# Antibody Fv variants against a DUF1858 domain-containing protein

Target, a DUF1858 domain-containing protein from Anaerolineales: MIQPTITSEMTVFDVLDQVPGAIELFQQHGVNPTGECAFFTRQIRLKDTPERCHVVDLDKLILKLNVAIHEKDVADK

Starting Fv, with heavy (HC) and light (LC) chains each numbered sequentially: VH: QVQLKESGPGLVAPSQSLSITCTVSGFSLTSSVMSWIRQPPGKGLEWLGVIFGSGFVIYNSAFLSRLSISKDNSKSQVFLKMNSLQTDDTAIYYCVRVQGTALGVWGAGTTVTVSS VL: DVLMTQTPLSLPVSLGDQASISCRSSQSLLYVRGIYLLEWYLQKPGQSPQLLIYKASNRASGVPDRFSGSGSGTDFTLKINRVEAEDLGLYYCFQSNYPPFTFGGGTKLEIK

Computed backbone of the complex, before any changes:
């Protein structure tokens, strides 16, 4: 595939569901997605998280999420 | 200390609009999530919607066409407006501060009766 | 919409009894990582509801340890080990996993 698996257009819930350790990665970036933001993680996209969930450095978070999901794919095979 | 006080019209005629104000103290609305819940007589609790610190709102879709939730951060007030009232809109209306994933702190509620 | 079914509708008890209230959802309330977004609230007569249990099994601050929540998937239970007079009222389960967020129909805990 020539595109990253995790993109800024995905909902926060889809990321949490697909990426092992995503909760901890979000926490490293300033938000607990099992706290108050849980109310709308099915409705907001990653690109909206700096404003709505106070995510710090979204671009770096997306890179880490892609690393994490790639490592899962390797381990599962 | 956290306080929430709802203030509403009491009695409203059918087809008119409801406006309720929740005045809060002891915390900032810019960093808090607030919800509106109602309780019709003899019925259970019904979630109406939630407003986030940013001002973003998620509504219960059953009310989306006639419900508006807004706030004024500088006045520490959250507002509920509901249009086209019918008698089955009679209820106690609560404002609630969300804590974590939970409806943590409830106001005392304000009773709204919709009657001719 | 997620339908929340509570049983029983009315639960008459004597003080000191163990009480058990069931909440069943029409869909799994699994959020992520084994977390269930299921809560229990008590509304004492003439009062607003108050939070008892969040994330299915965690007691809210100040809630006595005679209250416990359990369950997973679609089946959840609130237990009261030794009912006291202050425990009487209406109990509601609530899900905040799928908008619109929905309550159960309520269970009235009352003296026989």
């Amino acid at each position: 595939m020539i595109q990253p698996t995790i993109t800024s257009e995905m909902t926060v819930f889809d990321v949490l569901d697909q990426v092992p350790g995503a909760i901890e990665l979000f926490q490293q970036h300033g938000v607990n997605p099992t706290g108050e933001c849980a109310f709308f993680t099915r409705q907001i996209r990653l690109k909206d998280t700096p404003e709505r969930c106070h995510v710090v450095d979204l671009d770096k978070l997306i890179l880490k999420l892609n690393v994490a999901i790639h490592e899962k794919d390797v381990a599962d095979k | 200390q956290v306080q929430l006080k709802e203030s509403g019209p009491g009695l409203v005629a059918p087809s008119q609009s409801l406006s309720i104000t929740c005045t809060v103290s002891g915390f900032s609305l810019t960093s808090s999530v607030m919800s509106w819940i109602r309780q019709p007589p003899g019925k259970g609790l019904e979630w109406l919607g939630v407003i986030f610190g940013s001002g973003f709102v998620i509504y219960n879709s059953a009310f989306l066409s006639r419900l508006s939730i807004s706030k004024d951060n500088s006045k520490s007030q959250v507002f509920l407006k509901m249009n086209s009232l019918q008698t089955d809109d009679t209820a106690i209306y609560y404002c609630v501060r969300v804590q974590g994933t939970a409806l943590g702190v409830w106001g005392a509620g304000t009773t709204v009766t919709v009657s001719s | 919409d997620v339908l929340m079914t509570q049983t029983p509708l009315s639960l008459p008890v004597s003080l000191g009894d163990q009480a058990s209230i069931s909440c069943r959802s029409s869909q799994s309330l699994l959020y992520v990582r084994g977390i269930y977004l299921l809560e229990w609230y008590l509304q004492k007569p003439g009062q607003s509801p108050q939070l008892l249990i969040y994330k299915a099994s965690n007691r809210a601050s100040g809630v006595p340890d005679r209250f416990s929540g359990s369950g997973s998937g679609t089946d959840f239970t609130l237990k009261i080990n030794r009912v006291e007079a202050e425990d009487l009222g209406l109990y509601y389960c609530f899900q905040s996993n799928y908008p619109p967020f929905t309550f159960g129909g309520g269970t009235k805990l009352e003296i026989k």

All structures and binding changes were predicted by computation, and none was measured.

## 1. Mutant HC I58T/G100A

Our calculations indicated that HC I58T/G100A was neutral toward complex formation, so the starting design remained the template, the best design so far. In CDR-H2, I58 had rested against target F40 and Q43, whereas the smaller threonine only grazed Q43. In CDR-H3, A100 kept glycine's backbone hydrogen bond to target E36. HC S54 gained a bond to the target E51 backbone, perhaps offsetting the lost packing.

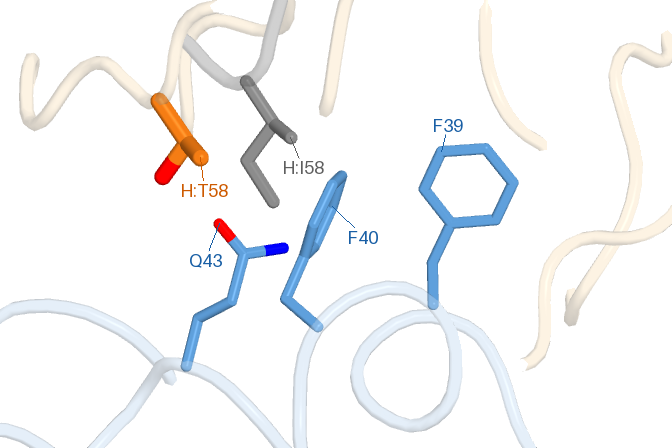
HC I58T near target F39, F40 and Q43, with the old side chain gray, the new one orange and target residues blue. Dashes in these pictures mark polar contacts in a single prediction; the text follows the consensus of the predictions, so the two can differ.

## 2. Mutant HC G100Y/LC F101L

HC G100Y/LC F101L appeared in the model to leave binding unaffected, and the template stood. Y100 preserved the backbone bond to target E36, which requires no particular side chain. In CDR-L3, leucine maintained the hydrophobic contact with target F39 and also reached F40. LC P99 met target F40 and LC Y98 bonded to target R42, while HC I58 lost target Q43.

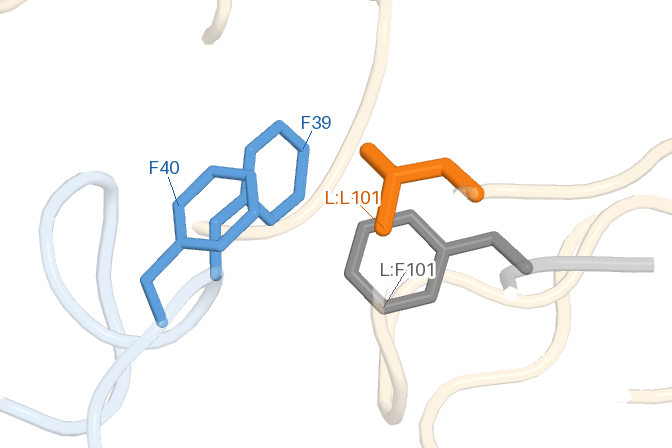
LC F101L beside target F39 and F40.

## 3. Mutant HC T101L/LC K55T

When HC T101L/LC K55T was examined, predicted binding was greatly diminished. No reliable complex emerged, and the mutant was discarded. HC T101 had lain against target G35, and K55 in CDR-L2 had hydrogen-bonded to the target T34 backbone. Leucine may have crowded this loop, or threonine may have been too short to replace lysine.

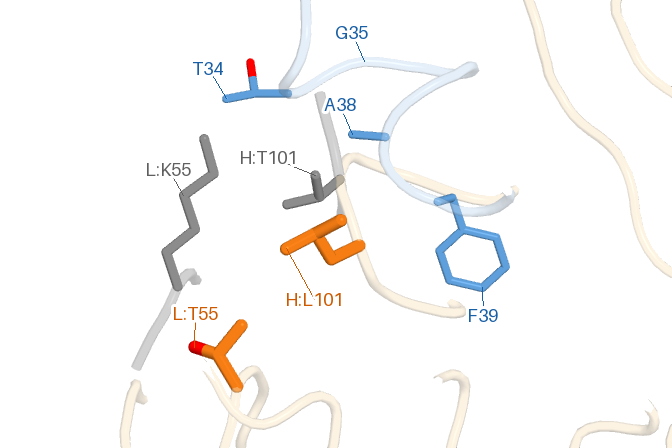
HC T101L and LC K55T with target T34, G35, A38 and F39.

## 4. Mutant LC V32T/I35V

Introducing LC V32T/I35V lowered predicted binding, and the template was retained. In CDR-L1, V32 had contacted target F13 and L16, and I35 had contacted target T34. The mutant could not be placed with confidence, but a hydroxyl beside hydrophobic residues and a shortened side chain could each have weakened the packing.

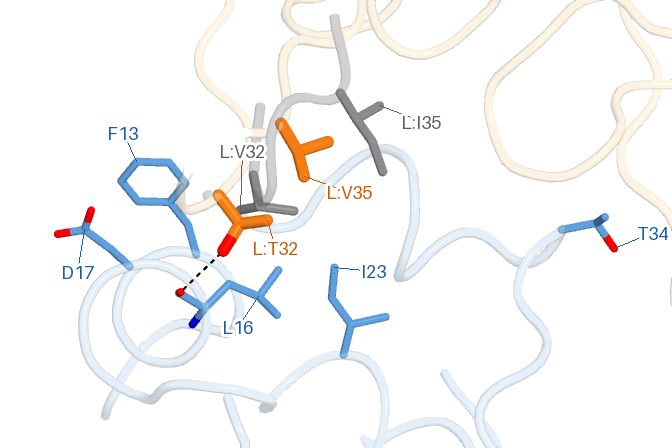
LC V32T and I35V with target F13, L16, D17, I23 and T34.

## 5. Mutant HC V98A/LC R33I

The next mutant, HC V98A/LC R33I, hurt predicted binding severely and was dropped, its binding mode unresolved. HC V98 had touched target F39, while LC R33 had lain along target I23 and formed a salt bridge with E24. Alanine offered the aromatic ring less surface, and isoleucine could not pair with glutamate, so either edit might have contributed.

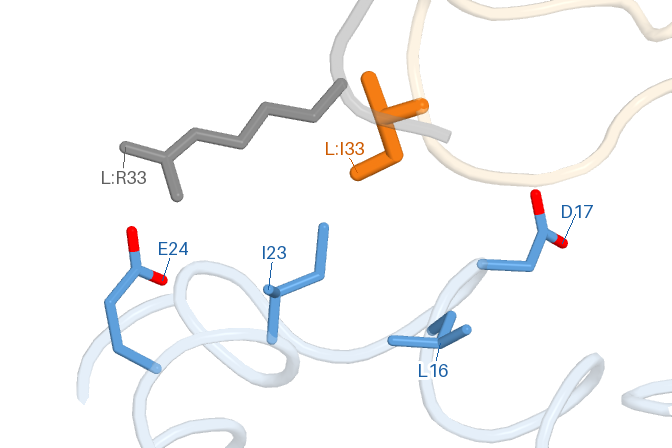
LC R33I near target L16, D17, I23 and E24.

## 6. Mutant HC V98L/T101N

Given HC V98L/T101N, the binder was expected to bind worse, and the template was kept. The original CDR-H3 residues had met target F39 and G35, respectively. Both replacements moved their branching farther from the backbone, possibly spoiling a close fit, although the modeled complex was too uncertain to show this.

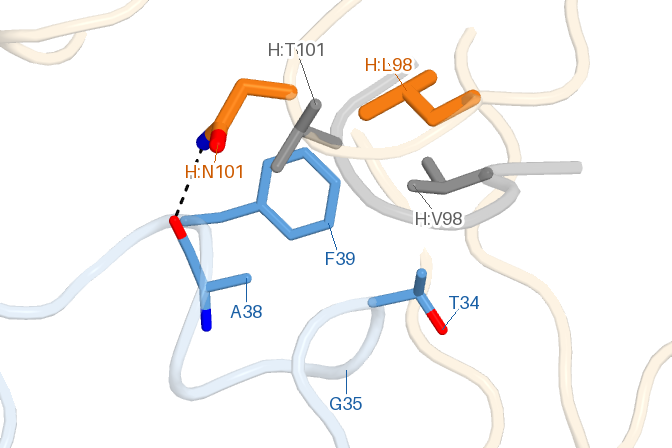
HC T101N and V98L with target T34, G35, A38 and F39.

## 7. Mutant HC I51F/V98P

Calculations indicated that HC I51F/V98P favored complex formation, and this mutant became the template. Neither residue at HC 51 made steady contact with the target. P98 retained valine's contact with target F39, and its ring may have steadied CDR-H3. HC F52 gained target R52 and C53, and HC T101 gained target A38. These gains accompanied the loss of the LC K55 bond to target T34 and the LC S96 contact with target F39.

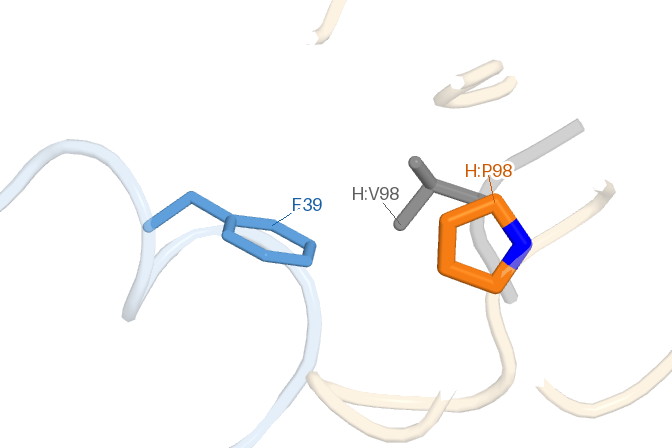
HC V98P beside target F39.

## 8. Mutant HC V33R/F56V

As modeled, HC V33R/F56V appeared to impair binding greatly. It gave no dependable structure and was rejected. V33 in CDR-H1 had fitted against target E36 and F39, while F56 in CDR-H2 had spanned target F40, I44 and R52. Arginine might have been too bulky despite the nearby glutamate, and valine probably could not cover the same surface as phenylalanine.

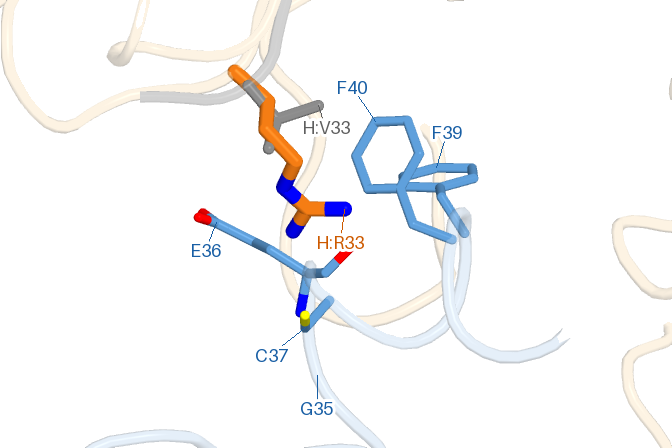
HC V33R laid onto the template's pose, with target G35, E36, C37, F39 and F40.

## 9. Mutant HC I58V/LC N97L

HC I58V/LC N97L was examined next, and computed binding was sharply diminished. The complex was poorly defined, and the template stayed. HC I58 had contacted target F40, and N97 in CDR-L3 had bonded to target R42 through both backbone and side chain. Valine shortened a hydrophobic contact, while leucine put nonpolar bulk beside a charged residue.

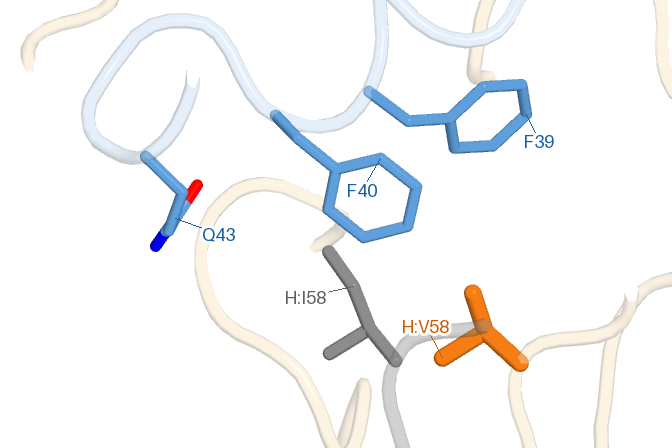
HC I58V near target F39, F40 and Q43.

## 10. Mutant HC F52N/LC N97A

Introducing HC F52N/LC N97A raised predicted binding substantially, and both edits entered the template. HC F52 had leaned on target F40, R52 and C53. Asparagine kept F40 and hydrogen-bonded to the R52 backbone, suggesting that a small polar group suited this spot.

LC A97 retained only the backbone bond to target R42, so the asparagine side chain appeared dispensable. HC V33 gained target F40, LC S96 regained target F39, and HC T101 shifted from target A38 and F39 to G35. Neither edit could be credited alone.

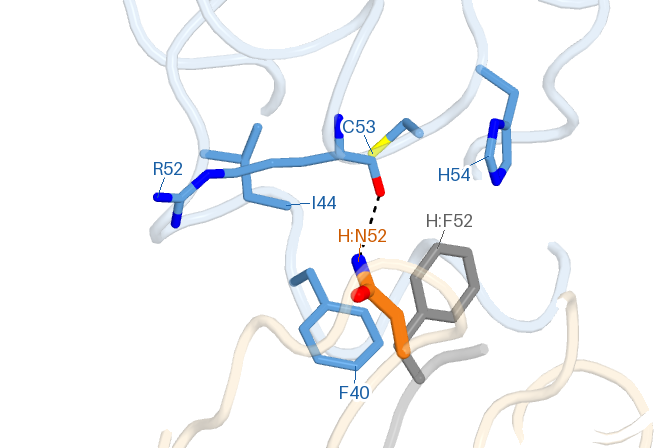
HC F52N with target F40, I44, R52, C53 and H54.

## 11. Mutant HC V50I/S54N

The CDR-H2 pair HC V50I/S54N made no appreciable change to predicted binding and was not adopted. The larger I50 extended valine's contact with target F40 to include F39. N54, however, exchanged serine's packing against target R52 for glancing contacts with E51, R52 and H54. The effects may have canceled.

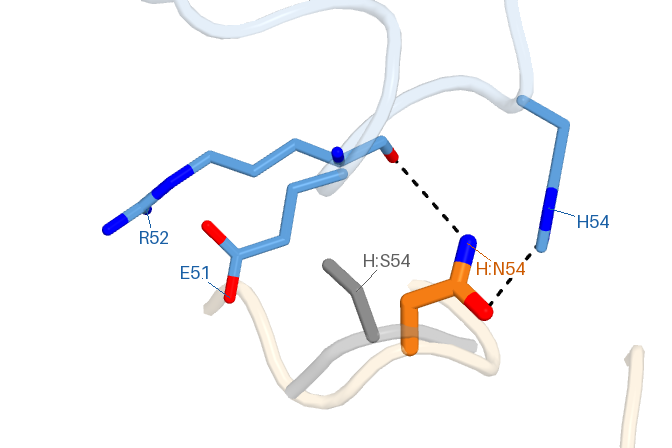
HC S54N near target E51, R52 and H54.

## 12. Mutant HC I58F/LC A97L

With HC I58F/LC A97L, the binder was expected to bind far worse, and the template was unchanged. No trustworthy arrangement was obtained. Phenylalanine may have overfilled the space that HC I58 occupied against target F40 and Q43. Leucine at LC 97 might have disturbed the backbone bond to target R42. It had also appeared in mutant 9, but both times alongside an HC 58 edit.

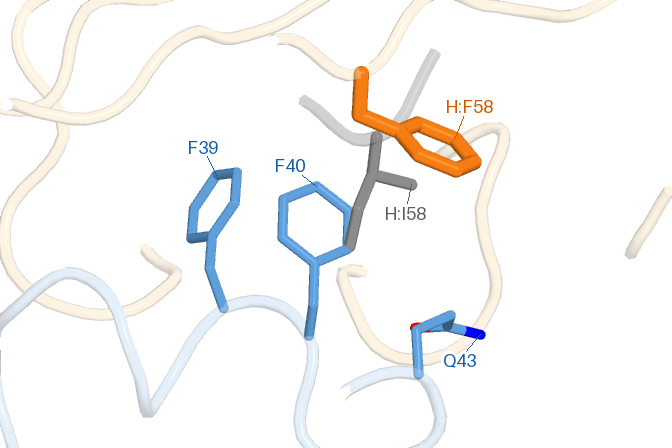
HC I58F beside target F39, F40 and Q43.

## 13. Mutant HC A102M/LC S96D

Our calculations indicated that HC A102M/LC S96D strongly disfavored complex formation, and it was set aside. HC M102 reached target F39, which alanine had not steadily touched, and LC D96 contacted that ring as serine had. However, HC S54, P98 and T101 lost target R52, F39 and G35, respectively. Crowding by methionine or the cost of burying aspartate beside an aromatic ring could explain the result.

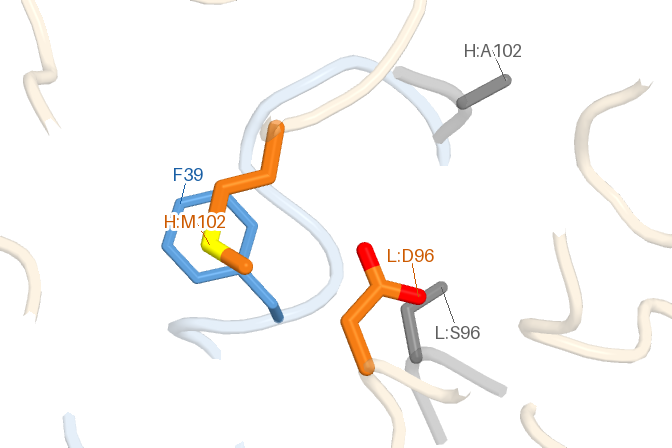
LC S96D and HC A102M around target F39.

## 14. Mutant HC F51I/LC Y98H

HC F51I/LC Y98H appeared to leave modeled binding unaffected, so the template remained. Both residues at HC 51 merely brushed target F40. LC H98 largely lost tyrosine's packing against target R42, and HC T101 lost target G35. Tolerance of the reversion at HC 51 suggested, without proving, that proline had mattered more in mutant 7.

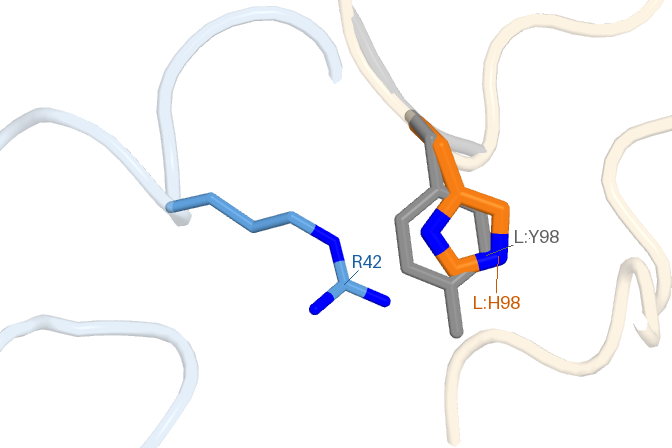
LC Y98H beside target R42.

## 15. Mutant HC T101V/LC V32W

On examination of HC T101V/LC V32W, predicted binding was diminished, and neither edit was kept. HC V101 traded threonine's contact with target G35 for marginal contacts with T34, G35, A38 and F39. LC W32 stayed against target L16, bonded to its backbone and reached I23 and T34, but lost F13. LC Y31 gained target L16, while LC R33 lost target I23. The large indole may have displaced useful packing as it made its own.

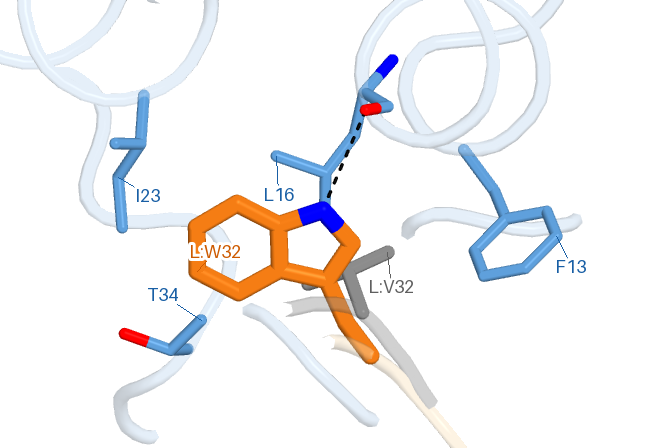
LC V32W with target F13, L16, I23 and T34.

## 16. Mutant HC V33A/LC Y98H

Introducing HC V33A/LC Y98H lowered predicted binding greatly, and the template was retained. HC V33 had sat against target E36 and F40, whereas alanine only skimmed E36 and F39. LC H98 again had little contact with target R42. HC T101 moved from target G35 to A38 and F39, and LC Y31 and S96 lost target T34 and F39, respectively. Because Y98H had been tolerated in mutant 14, the loss of valine's bulk was the likelier cause.

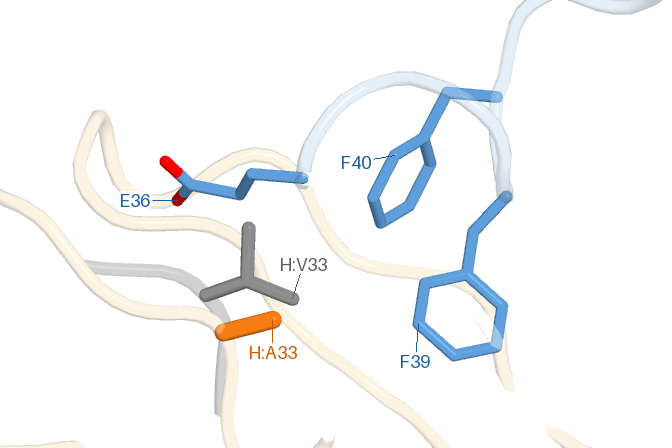
HC V33A near target E36, F39 and F40.

## 17. Mutant HC V50I/G100D

HC V50I/G100D helped predicted binding and became the template. As in mutant 11, I50 contacted both target F39 and F40, where valine had met only F40. D100 kept the backbone bond to target E36 without adding a contact, so the contacts did not explain any benefit from aspartate. Fuller hydrophobic packing was plausible, although V50I had been neutral when paired with S54N.

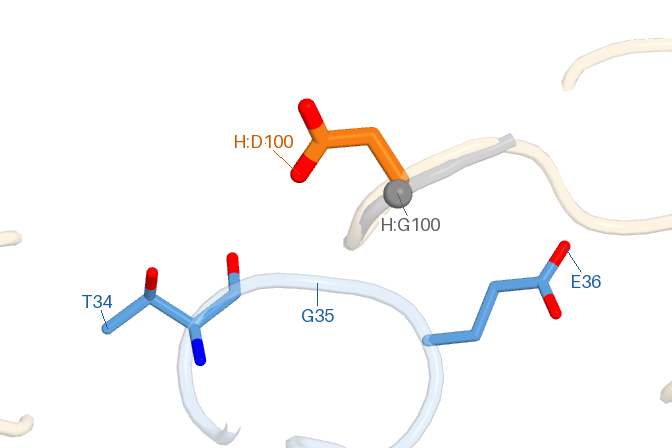
HC G100D with target T34, G35 and E36.

## 18. Mutant HC A102N/LC Y31A

Given HC A102N/LC Y31A, the binder was predicted to bind far worse. Its placement was uncertain, and it was rejected. HC A102 had only grazed target F39. LC Y31, by contrast, had nestled against target F13, T34 and A38 while hydrogen-bonding to T41 and the P33 backbone. Removing its ring and hydroxyl was the more evident loss, though asparagine beside F39 might also have contributed.

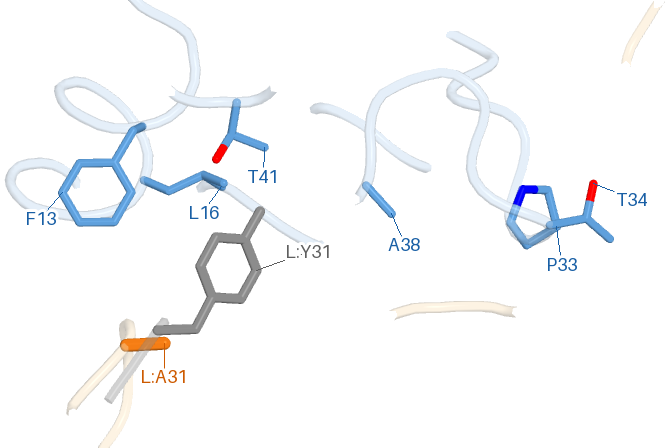
LC Y31A with target F13, L16, P33, T34, A38 and T41.

## The best design and the target's preferences

Mutant 17 was the best overall, carrying HC V50I/I51F/F52N/V98P/G100D and LC N97A. Its interface was confidently modeled, and it was predicted to bind far better than the starting Fv.

Final sequence: VH: QVQLKESGPGLVAPSQSLSITCTVSGFSLTSSVMSWIRQPPGKGLEWLGIFNGSGFVIYNSAFLSRLSISKDNSKSQVFLKMNSLQTDDTAIYYCVRPQDTALGVWGAGTTVTVSS VL: DVLMTQTPLSLPVSLGDQASISCRSSQSLLYVRGIYLLEWYLQKPGQSPQLLIYKASNRASGVPDRFSGSGSGTDFTLKINRVEAEDLGLYYCFQSAYPPFTFGGGTKLEIK

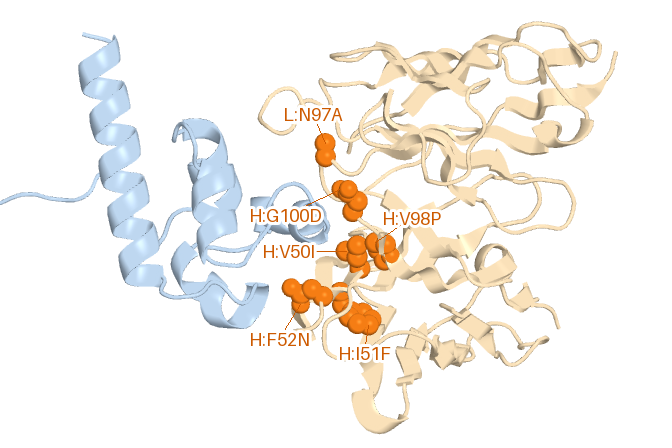
The final complex, with the target pale blue, the binder pale orange and side chains that differ from the start as orange spheres.

The predictions favored closely fitting nonpolar side chains around target F39 and F40, supplied by HC V33, I50, F56, I58 and P98 and LC F101. At the edge of this patch, they favored a small polar residue, HC N52, bonded to the target R52 backbone. HC 100 and LC 97 bonded to target E36 and R42 through their backbones. The former tolerated varied side chains, while the latter fared best with alanine.

On the other side of the interface, the favored designs kept CDR-L1 intact: Y31 for aromatic packing and hydrogen bonds, V32 against target F13 and L16, positively charged R33 opposite target E24, and I35 against target T34. They also kept the compact HC T101 near target G35.

Since every mutant combined edits, the cautions remained inferences. The predictions argued against stripping LC Y31 or R33, shrinking HC F56, resizing HC V33, placing leucine at LC 97, and adding charge or excess bulk beside target F39. New contacts were not enough when established ones were lost with them.